# A minibinder against an archaeal SprT-like domain

The target is a SprT-like domain-containing protein from Archaeoglobaceae. All structures and binding outcomes here are computed predictions, and none has been measured in an assay.

Target sequence: MRVVVKSKRIPKKLEEEVKKVIKRYFPEIDGVLLYYTGSAYGKYLRDWKIALNPIILKKPKRILYHTVAHEVTHLIQWQQEKVRSKALKTEYSFLYTQRIPKGEKACEIWTYARHPDLVAPSYYLSVELKKLPNSKKFLSAGIEFYEERSFEIHRLAKKAIKLRERGVRNYIKWFLNELNSIFG

Starting binder, 68 residues: MSKFIKYIAKVAKEVIDEVKEENGGTISDEEEEKIIKSGLAIVMFFKRMGFIPNRSEEELKEELKRYL

The two are predicted to dock like this:
């Protein structure tokens, strides 16, 4: 498994964490090209290319792992035909019983379904949160809330995928409703 | 919903109490409102992601305040 760094702005430590996440949770992935982005925590670019913001090294490990996994899951959404034969030989074959759908919400569900270690809240609006007092403390609380329920959320994501396999069109809405119930 | 809002309110109360300790037992309405706004921003973030029942921002703010 190989990570090829394509920007001087990517520190060695970030390269090492990406290798760890892919090796542990994505055995069907042979490698990625790793680029820099400053405009988001992470992006899927195209082909085998992902971009990451090194600031995620300063975030809780669960956020770092989720961010990397989310972008690798986007990569899978577009490259699944090329990795499927290898994936079917791994413990993650259950994710490939049908064509993996595209989109951000499906990406979150497939990321959560892969492993409970990858369960974390999305940070698309983190810029707005940075401007508020004590936002770091409140964000940490939200992360703790997710972590305490990570196995349960993982299980719900797996069930959502099975509902889709059975033809349930509104599987995303079902998942969000069940997740809301876990939150109280 | 009450589980998450209670959890966020607990954090808000801890922050408010810390400010009071620093200021001799008091907190201004302005300082308190800024802390509540931060907690509400986290609650609203989860609402936009579909994790919270369809409730108004005002209803969520009042519920957050009830647990302070």
């Amino acid at each position: 498994m190989r990570v090829v760094v394509k920007s001087k702005r990517i520190p060695k430590k970030l390269e090492e964490e990406v290798k760890k996440v892919i090796k542990r949770y994505f055995p069907e992935i042979d490698g990625v090209l790793l680029y820099y982005t400053g405009s988001a925590y992470g992006k899927y670019l195209r082909d085998w290319k992902i971009a990451l913001n090194p600031i995620i090294l300063k975030k809780p490990k669960r956020i770092l792992y989720h961010t990397v996994a989310h972008e690798v899951t986007h990569l899978i959404q577009w490259q699944q035909e090329k990795v499927r034969s290898k994936a079917l030989k791994t413990e993650y074959s259950f994710l490939y019983t049908q064509r993996i759908p595209k989109g951000e919400k499906a990406c979150e569900i497939w990321t959560y379904a892969r492993h409970p270690d990858l369960v974390a809240p999305s940070y698309y609006l983190s810029v707005e949160l940075k401007k508020l007092p004590n936002s770091k403390k409140f964000l940490s609380a939200g992360i703790e809330f997710y972590e305490e329920r990570s196995f349960e959320i993982h299980r719900l994501a797996k069930k959502a995928i099975k509902l889709r396999e059975r033809g349930v069109r509104n599987y995303i809405k079902w998942f969000l409703n069940e997740l809301n119930s876990i939150f109280g | 919903m009450s589980k998450f809002i209670k959890y966020i309110a607990k954090v808000a109360k801890e922050v408010i109490d810390e400010v009071k300790e620093e200021n001799g037992g008091t907190i201004s309405d302005e300082e308190e409102e800024k802390i509540i706004k931060s907690g509400l921003a986290i609650v609203m973030f989860f609402k936009r992601m579909g994790f919270i029942p369809n409730r108004s921002e005002e209803e969520l703010k009042e519920e957050l305040k009830r647990y302070l």

The binder lays two helices and a loop across a largely hydrophobic, helical face of the target. In its first helix, Phe4 and Tyr7 rest on target Phe145, while Ile8, Val11 and Ala12 gather around target Phe138. Its second helix sets Ile42, Phe45 and Phe46 against a strip that includes target Leu125, Leu129 and Phe183. The following loop reaches target Leu179 and Asn180.

## Round 1: A12V/G39L

Predicted affinity following A12V/G39L turns out far lower. Binder Ala12, in the first helix, rests on target Phe138, and Gly39, in the second, grazes the same ring. With both enlarged, no reliable pose emerges. Two branched side chains may crowd this spot, although either could be responsible. The starting design stays.

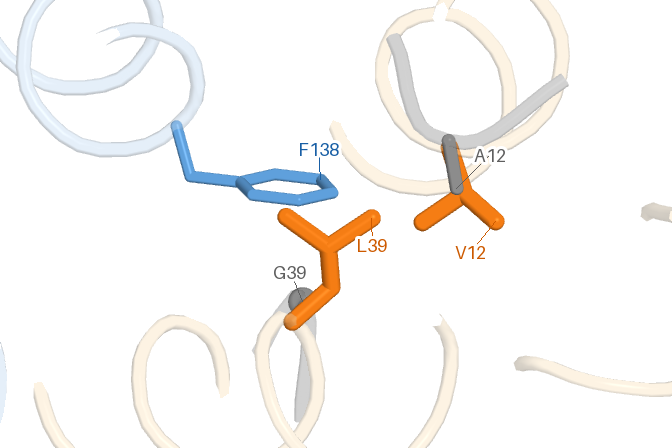
A12V/G39L overlaid on the starting pose near target Phe138, with old side chains gray, new ones orange and target residues blue. The close-ups each come from a single predicted structure, whose polar contacts are dashed; the text counts only contacts that most of the models share.

## Round 2: K3P/P53K

The predicted outcome of K3P/P53K for target engagement is a large improvement. At the start of the binder's first helix, Lys3 touches target Gly184, whereas Pro3 lies against Phe145. Proline suits a first helical turn and offers a nonpolar ring to the aromatic surface.

In the binder's loop, Pro53 merely rests on target Asn180. Lys53 keeps that contact, reaches Leu176, hydrogen-bonds to Asn177 and adds a bond from its backbone to Asn180. Either mutation could account for the gain, and both are carried forward.

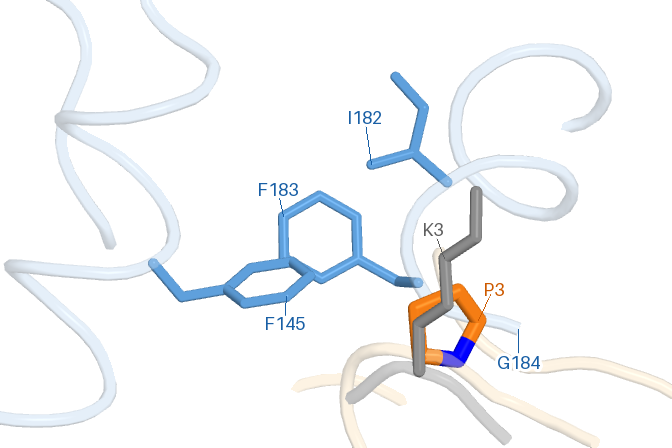
K3P beside target Phe145, Ile182, Phe183 and Gly184.

## Round 3: K34I/S38L

Incorporating K34I/S38L is expected to reduce affinity sharply. In the binder's second helix, Lys34 leans on target Pro133, while Ser38 hydrogen-bonds to that proline's backbone and touches Phe138. The variant docks elsewhere, with Ile34 on target Arg2 and Val4, and Leu38 on Asp30, Gly31 and Trp48. Leucine's side chain cannot make the serine's bond, which may help unseat the helix. Neither mutation is kept.

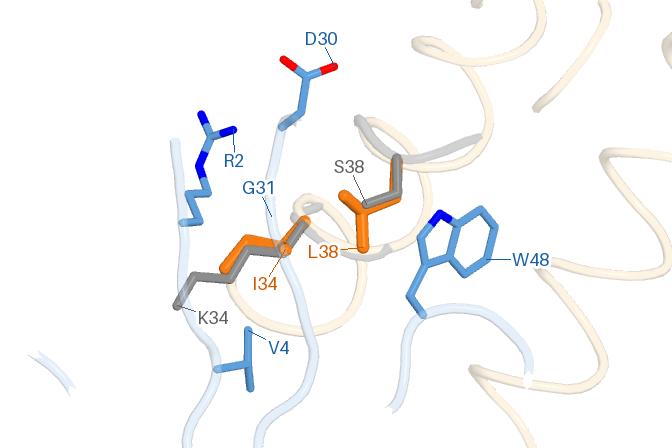
K34I/S38L near target Arg2, Val4, Asp30, Gly31 and Trp48, with the earlier binder superimposed.

## Round 4: E18K

In our computational screen, E18K leaves binding about the same. Glu18, in the binder's first helix, forms a salt bridge with target Lys137, whereas Lys18 finds no lasting partner. The bridge apparently contributes little, perhaps because water competes for charges at the interface rim. Glu18 stays.

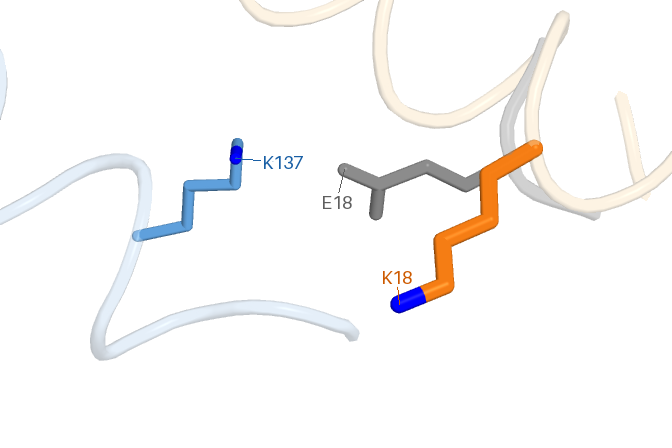
E18K and target Lys137.

## Round 5: E14H/A41Q

Modelled affinity after E14H/A41Q is much lower. Binder Glu14, in the first helix, only brushes target Lys137, and Ala41, in the second, lies just within reach of Leu129 and Leu132. The variant has no dependable pose. A polar glutamine may sit badly beside those leucines, but such faint contacts do not explain the result. The pair is dropped.

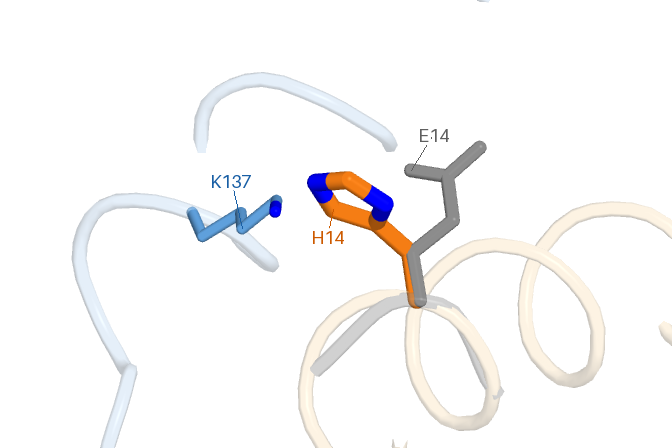
E14H overlaid on the earlier pose near target Lys137.

## Round 6: Y7H

For engagement of the target, Y7H brings a predicted improvement. Binder Tyr7 lies on target Ala141 and Phe145 and hydrogen-bonds to Glu144. His7 touches all three, but directs its hydrogen bond to the backbone of Ala141. The smaller ring seems to preserve the packing while reaching a less mobile partner. His7 joins the best design so far.

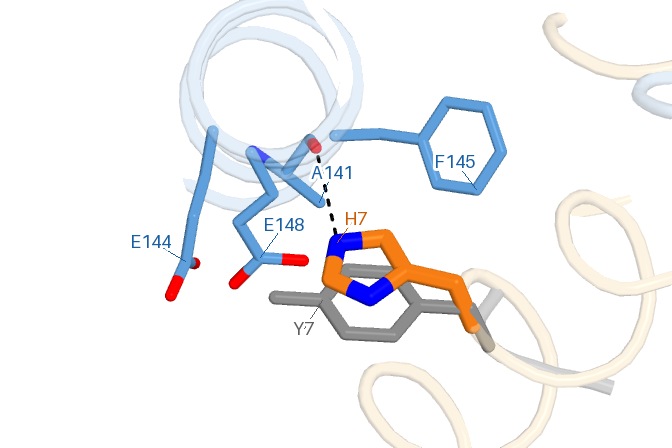
Y7H among target Ala141, Glu144, Phe145 and Glu148.

## Round 7: R55A

Introducing R55A is predicted to cut affinity severely. Arg55, in the binder's loop, hydrogen-bonds to the backbone of Gly184, the last residue of the target chain. Alanine's methyl group cannot do this, and the model no longer places the binder with confidence. This lone mutation suggests that the long, positive side chain helps anchor the loop. Arg55 is retained.

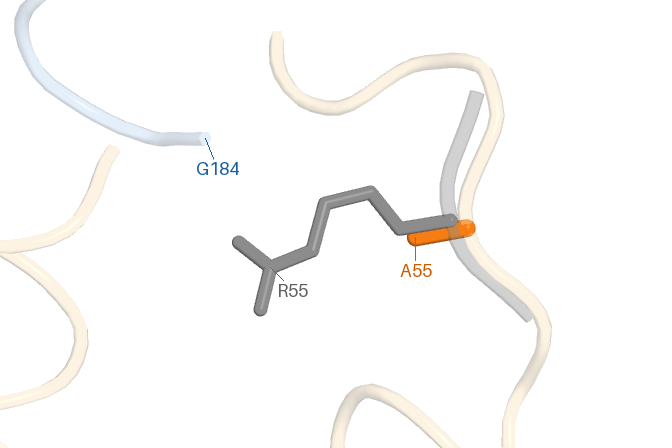
R55A overlaid on the earlier pose near target Gly184.

## Round 8: K53E

The screen predicts weaker binding with K53E. Binder Lys53 stretches along target Leu176, Asn177 and Asn180, hydrogen-bonding to both asparagines. Glu53 keeps only a glancing contact with Asn180. Glutamate is shorter and its charged side chain cannot donate a hydrogen bond, so lysine's reach and amino group probably both matter. Lys53 stays.

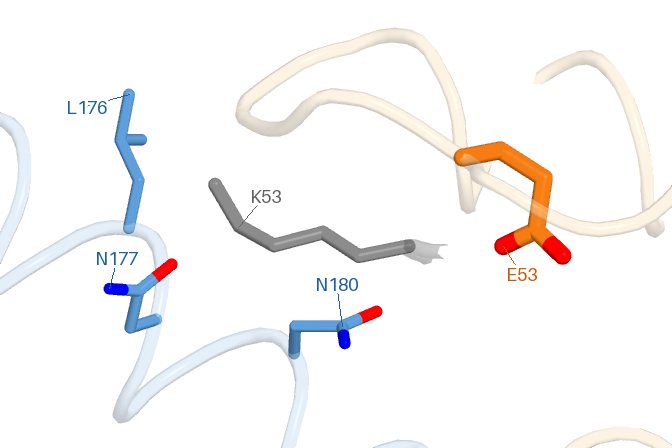
K53E facing target Leu176, Asn177 and Asn180.

## Round 9: S2N/F45M

With S2N/F45M, computed affinity turns out far lower. Near the binder's N-terminus, Ser2 hydrogen-bonds to the backbone of target Phe183 and touches Gly184, but Asn2 only skims them. In the second helix, Phe45 covers target Tyr124, Leu125 and Glu128, where Met45 makes no consistent contact. A flexible chain may be a poor substitute for the flat ring, though either loss could dominate. Both mutations are discarded.

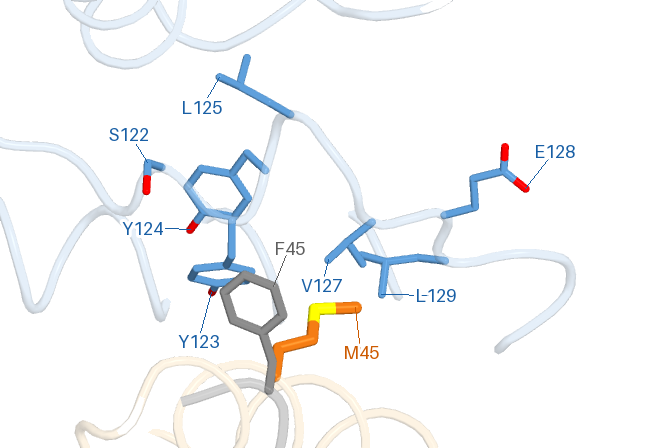
F45M near target Tyr124, Leu125, Glu128 and Leu129.

## Round 10: G39M

The modelled outcome of G39M is better engagement of the target. Binder Gly39 hardly reaches target Phe138, whereas Met39 settles against it. Binder Ile42 also regains contact with that ring, while Ile35 loses it.

Methionine probably fills spare space, and it favors a helix more than glycine does. Its unbranched chain may fit where the leucine of round 1 does not, although A12V clouds that comparison. Met39 is carried forward.

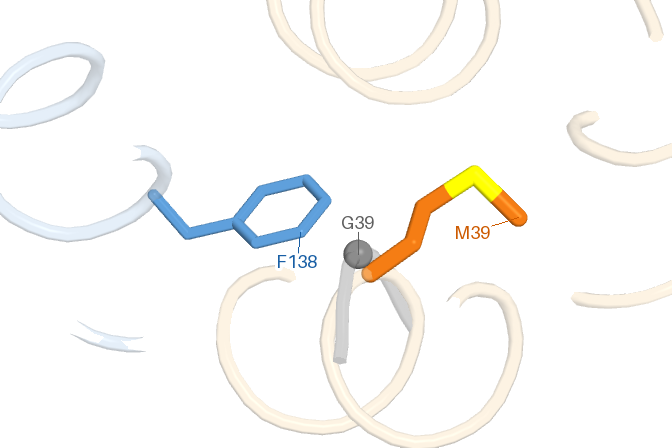
G39M beside target Phe138.

## Round 11: E14D/K53S

Incorporating E14D/K53S is expected to lower affinity greatly. Shortening binder Glu14 to aspartate removes its faint contact with target Lys137. Ser53 gives up the lysine's contacts with target Leu176, Asn177 and Asn180 and just grazes Gly184. Serine's short reach is a plausible cause, consistent with round 8, but Asp14 may contribute. The best design so far stands.

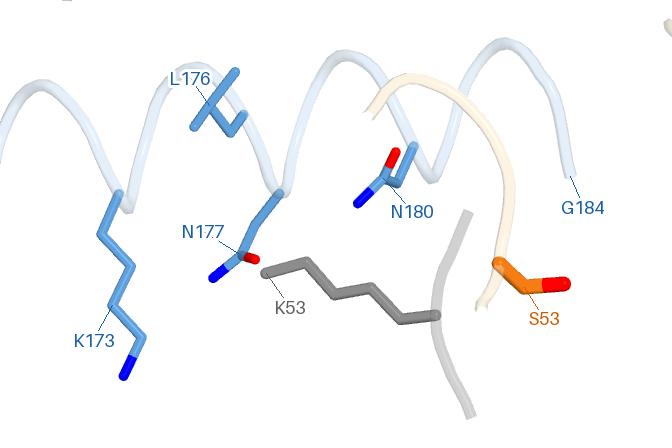
K53S near target Leu176, Asn177, Asn180 and Gly184.

## Round 12: M39W/A41V

In the computational screen, M39W/A41V weakens binding substantially. The binder shifts, so that Trp39 lacks the methionine's contact with target Phe138 and Val41 loses the alanine's light touch on Leu129 and Leu132. A rigid indole may be too bulky here, and valine's branching suits a helix less well than alanine. Their effects cannot be separated, and neither is kept.

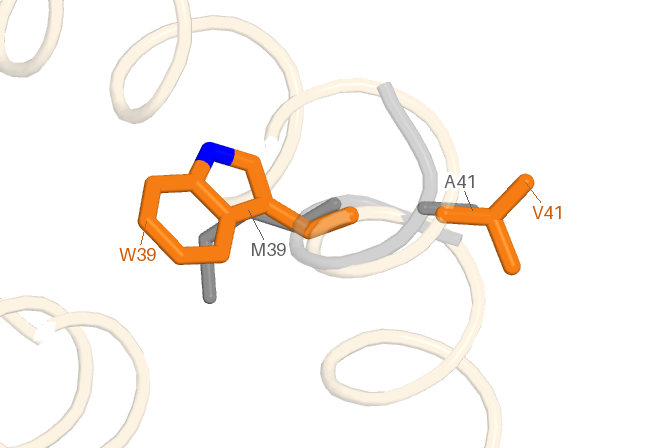
M39W/A41V with the earlier binder superimposed and no target residue close enough to draw.

## Round 13: R48A/G50H

Predicted affinity following R48A/G50H is far lower. Arg48, late in the binder's second helix, forms a salt bridge with target Glu128, and Gly50, in the loop, brushes Leu176. No convincing pose is found for the variant. Alanine removes the bridging charge, while histidine may hinder a turn that glycine makes easily. The pair is set aside.

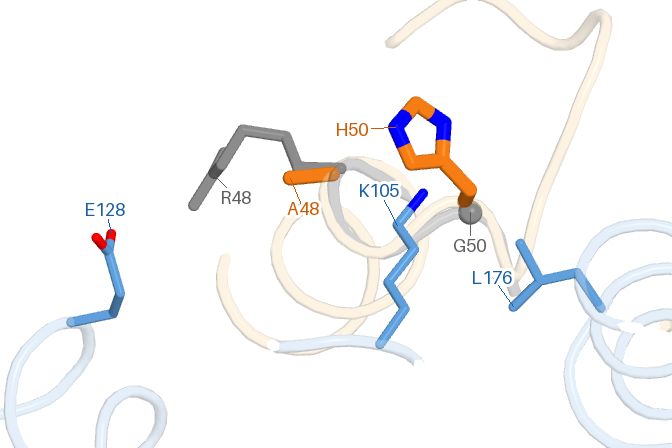
R48A/G50H overlaid on the earlier pose near target Lys105, Glu128 and Leu176.

## Round 14: R48E/K53F

The computed effect of R48E/K53F on engagement is a large loss. Binder Glu48 now carries the same charge as target Glu128, and the salt bridge disappears. In a shifted pose, Phe53 keeps the backbone bond to target Asn180 and touches Phe183, but abandons Leu176 and Asn177. The new aromatic contact apparently cannot offset the combined losses. Arg48 and Lys53 stay.

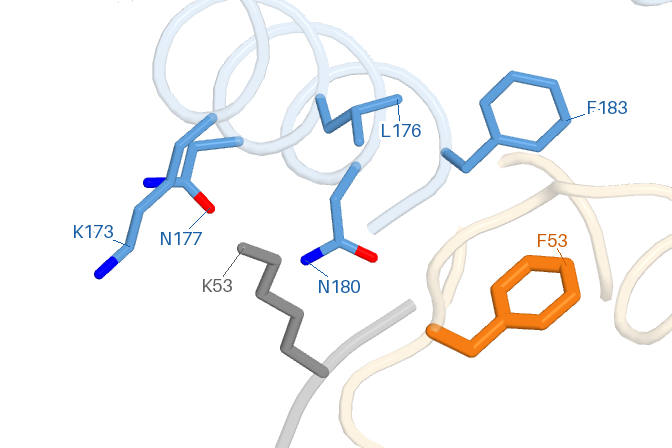
K53F near target Leu176, Asn177, Asn180 and Phe183.

## Round 15: P3D/F45L

Introducing P3D/F45L is predicted to reduce affinity steeply. Binder Pro3 by now touches target Phe145, Arg149 and Ile182, of which Asp3 retains only Phe145. Leu45 keeps target Leu125 but loses Tyr124 and Glu128, and the salt bridge from binder Arg48 also goes. As in round 9, the aromatic ring's breadth may be what is missed, though a second mutation again shares the result. Neither is adopted.

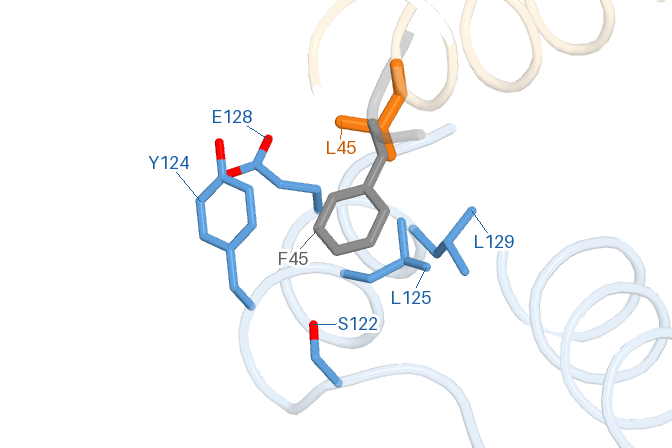
F45L near target Tyr124, Leu125, Glu128 and Leu129.

## The resulting design

The best design overall carries K3P/Y7H/G39M/P53K. It has a confidently modelled interface and is predicted to bind far better than the start.

Final sequence: MSPFIKHIAKVAKEVIDEVKEENGGTISDEEEEKIIKSMLAIVMFFKRMGFIKNRSEEELKEELKRYL

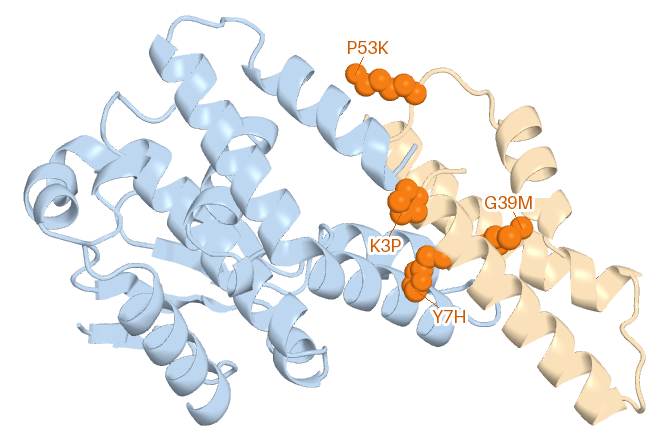
The final complex, with the target pale blue, the binder pale orange and the changed side chains as orange spheres.

## What the target wants

The predictions favor close nonpolar packing around target Phe138, supplied by binder Ile8, Val11, Ala12, Ile42 and a flexible Met39. Target Phe145 takes binder Pro3, Phe4 and His7, the last also bonding to the target backbone. Binder Phe45 covers target Tyr124 and Leu125, while Phe46 and Phe51 meet Phe183. Only positions 7 and 39 among these were tested alone.

Around this core, the predictions favor long, positive binder side chains: Lys53 at target Asn177 and Asn180, Arg55 at Gly184 and, less certainly, Arg48 at Glu128. The charge at binder position 18 appears to matter little.

They argue against glutamate at binder position 53 and alanine at 55. Paired mutations add more tentative warnings against replacing the hydrogen-bonding Ser2 and Ser38, removing the ring at 45, enlarging Ala12 or Ala41, and putting a branched or very bulky side chain at 39.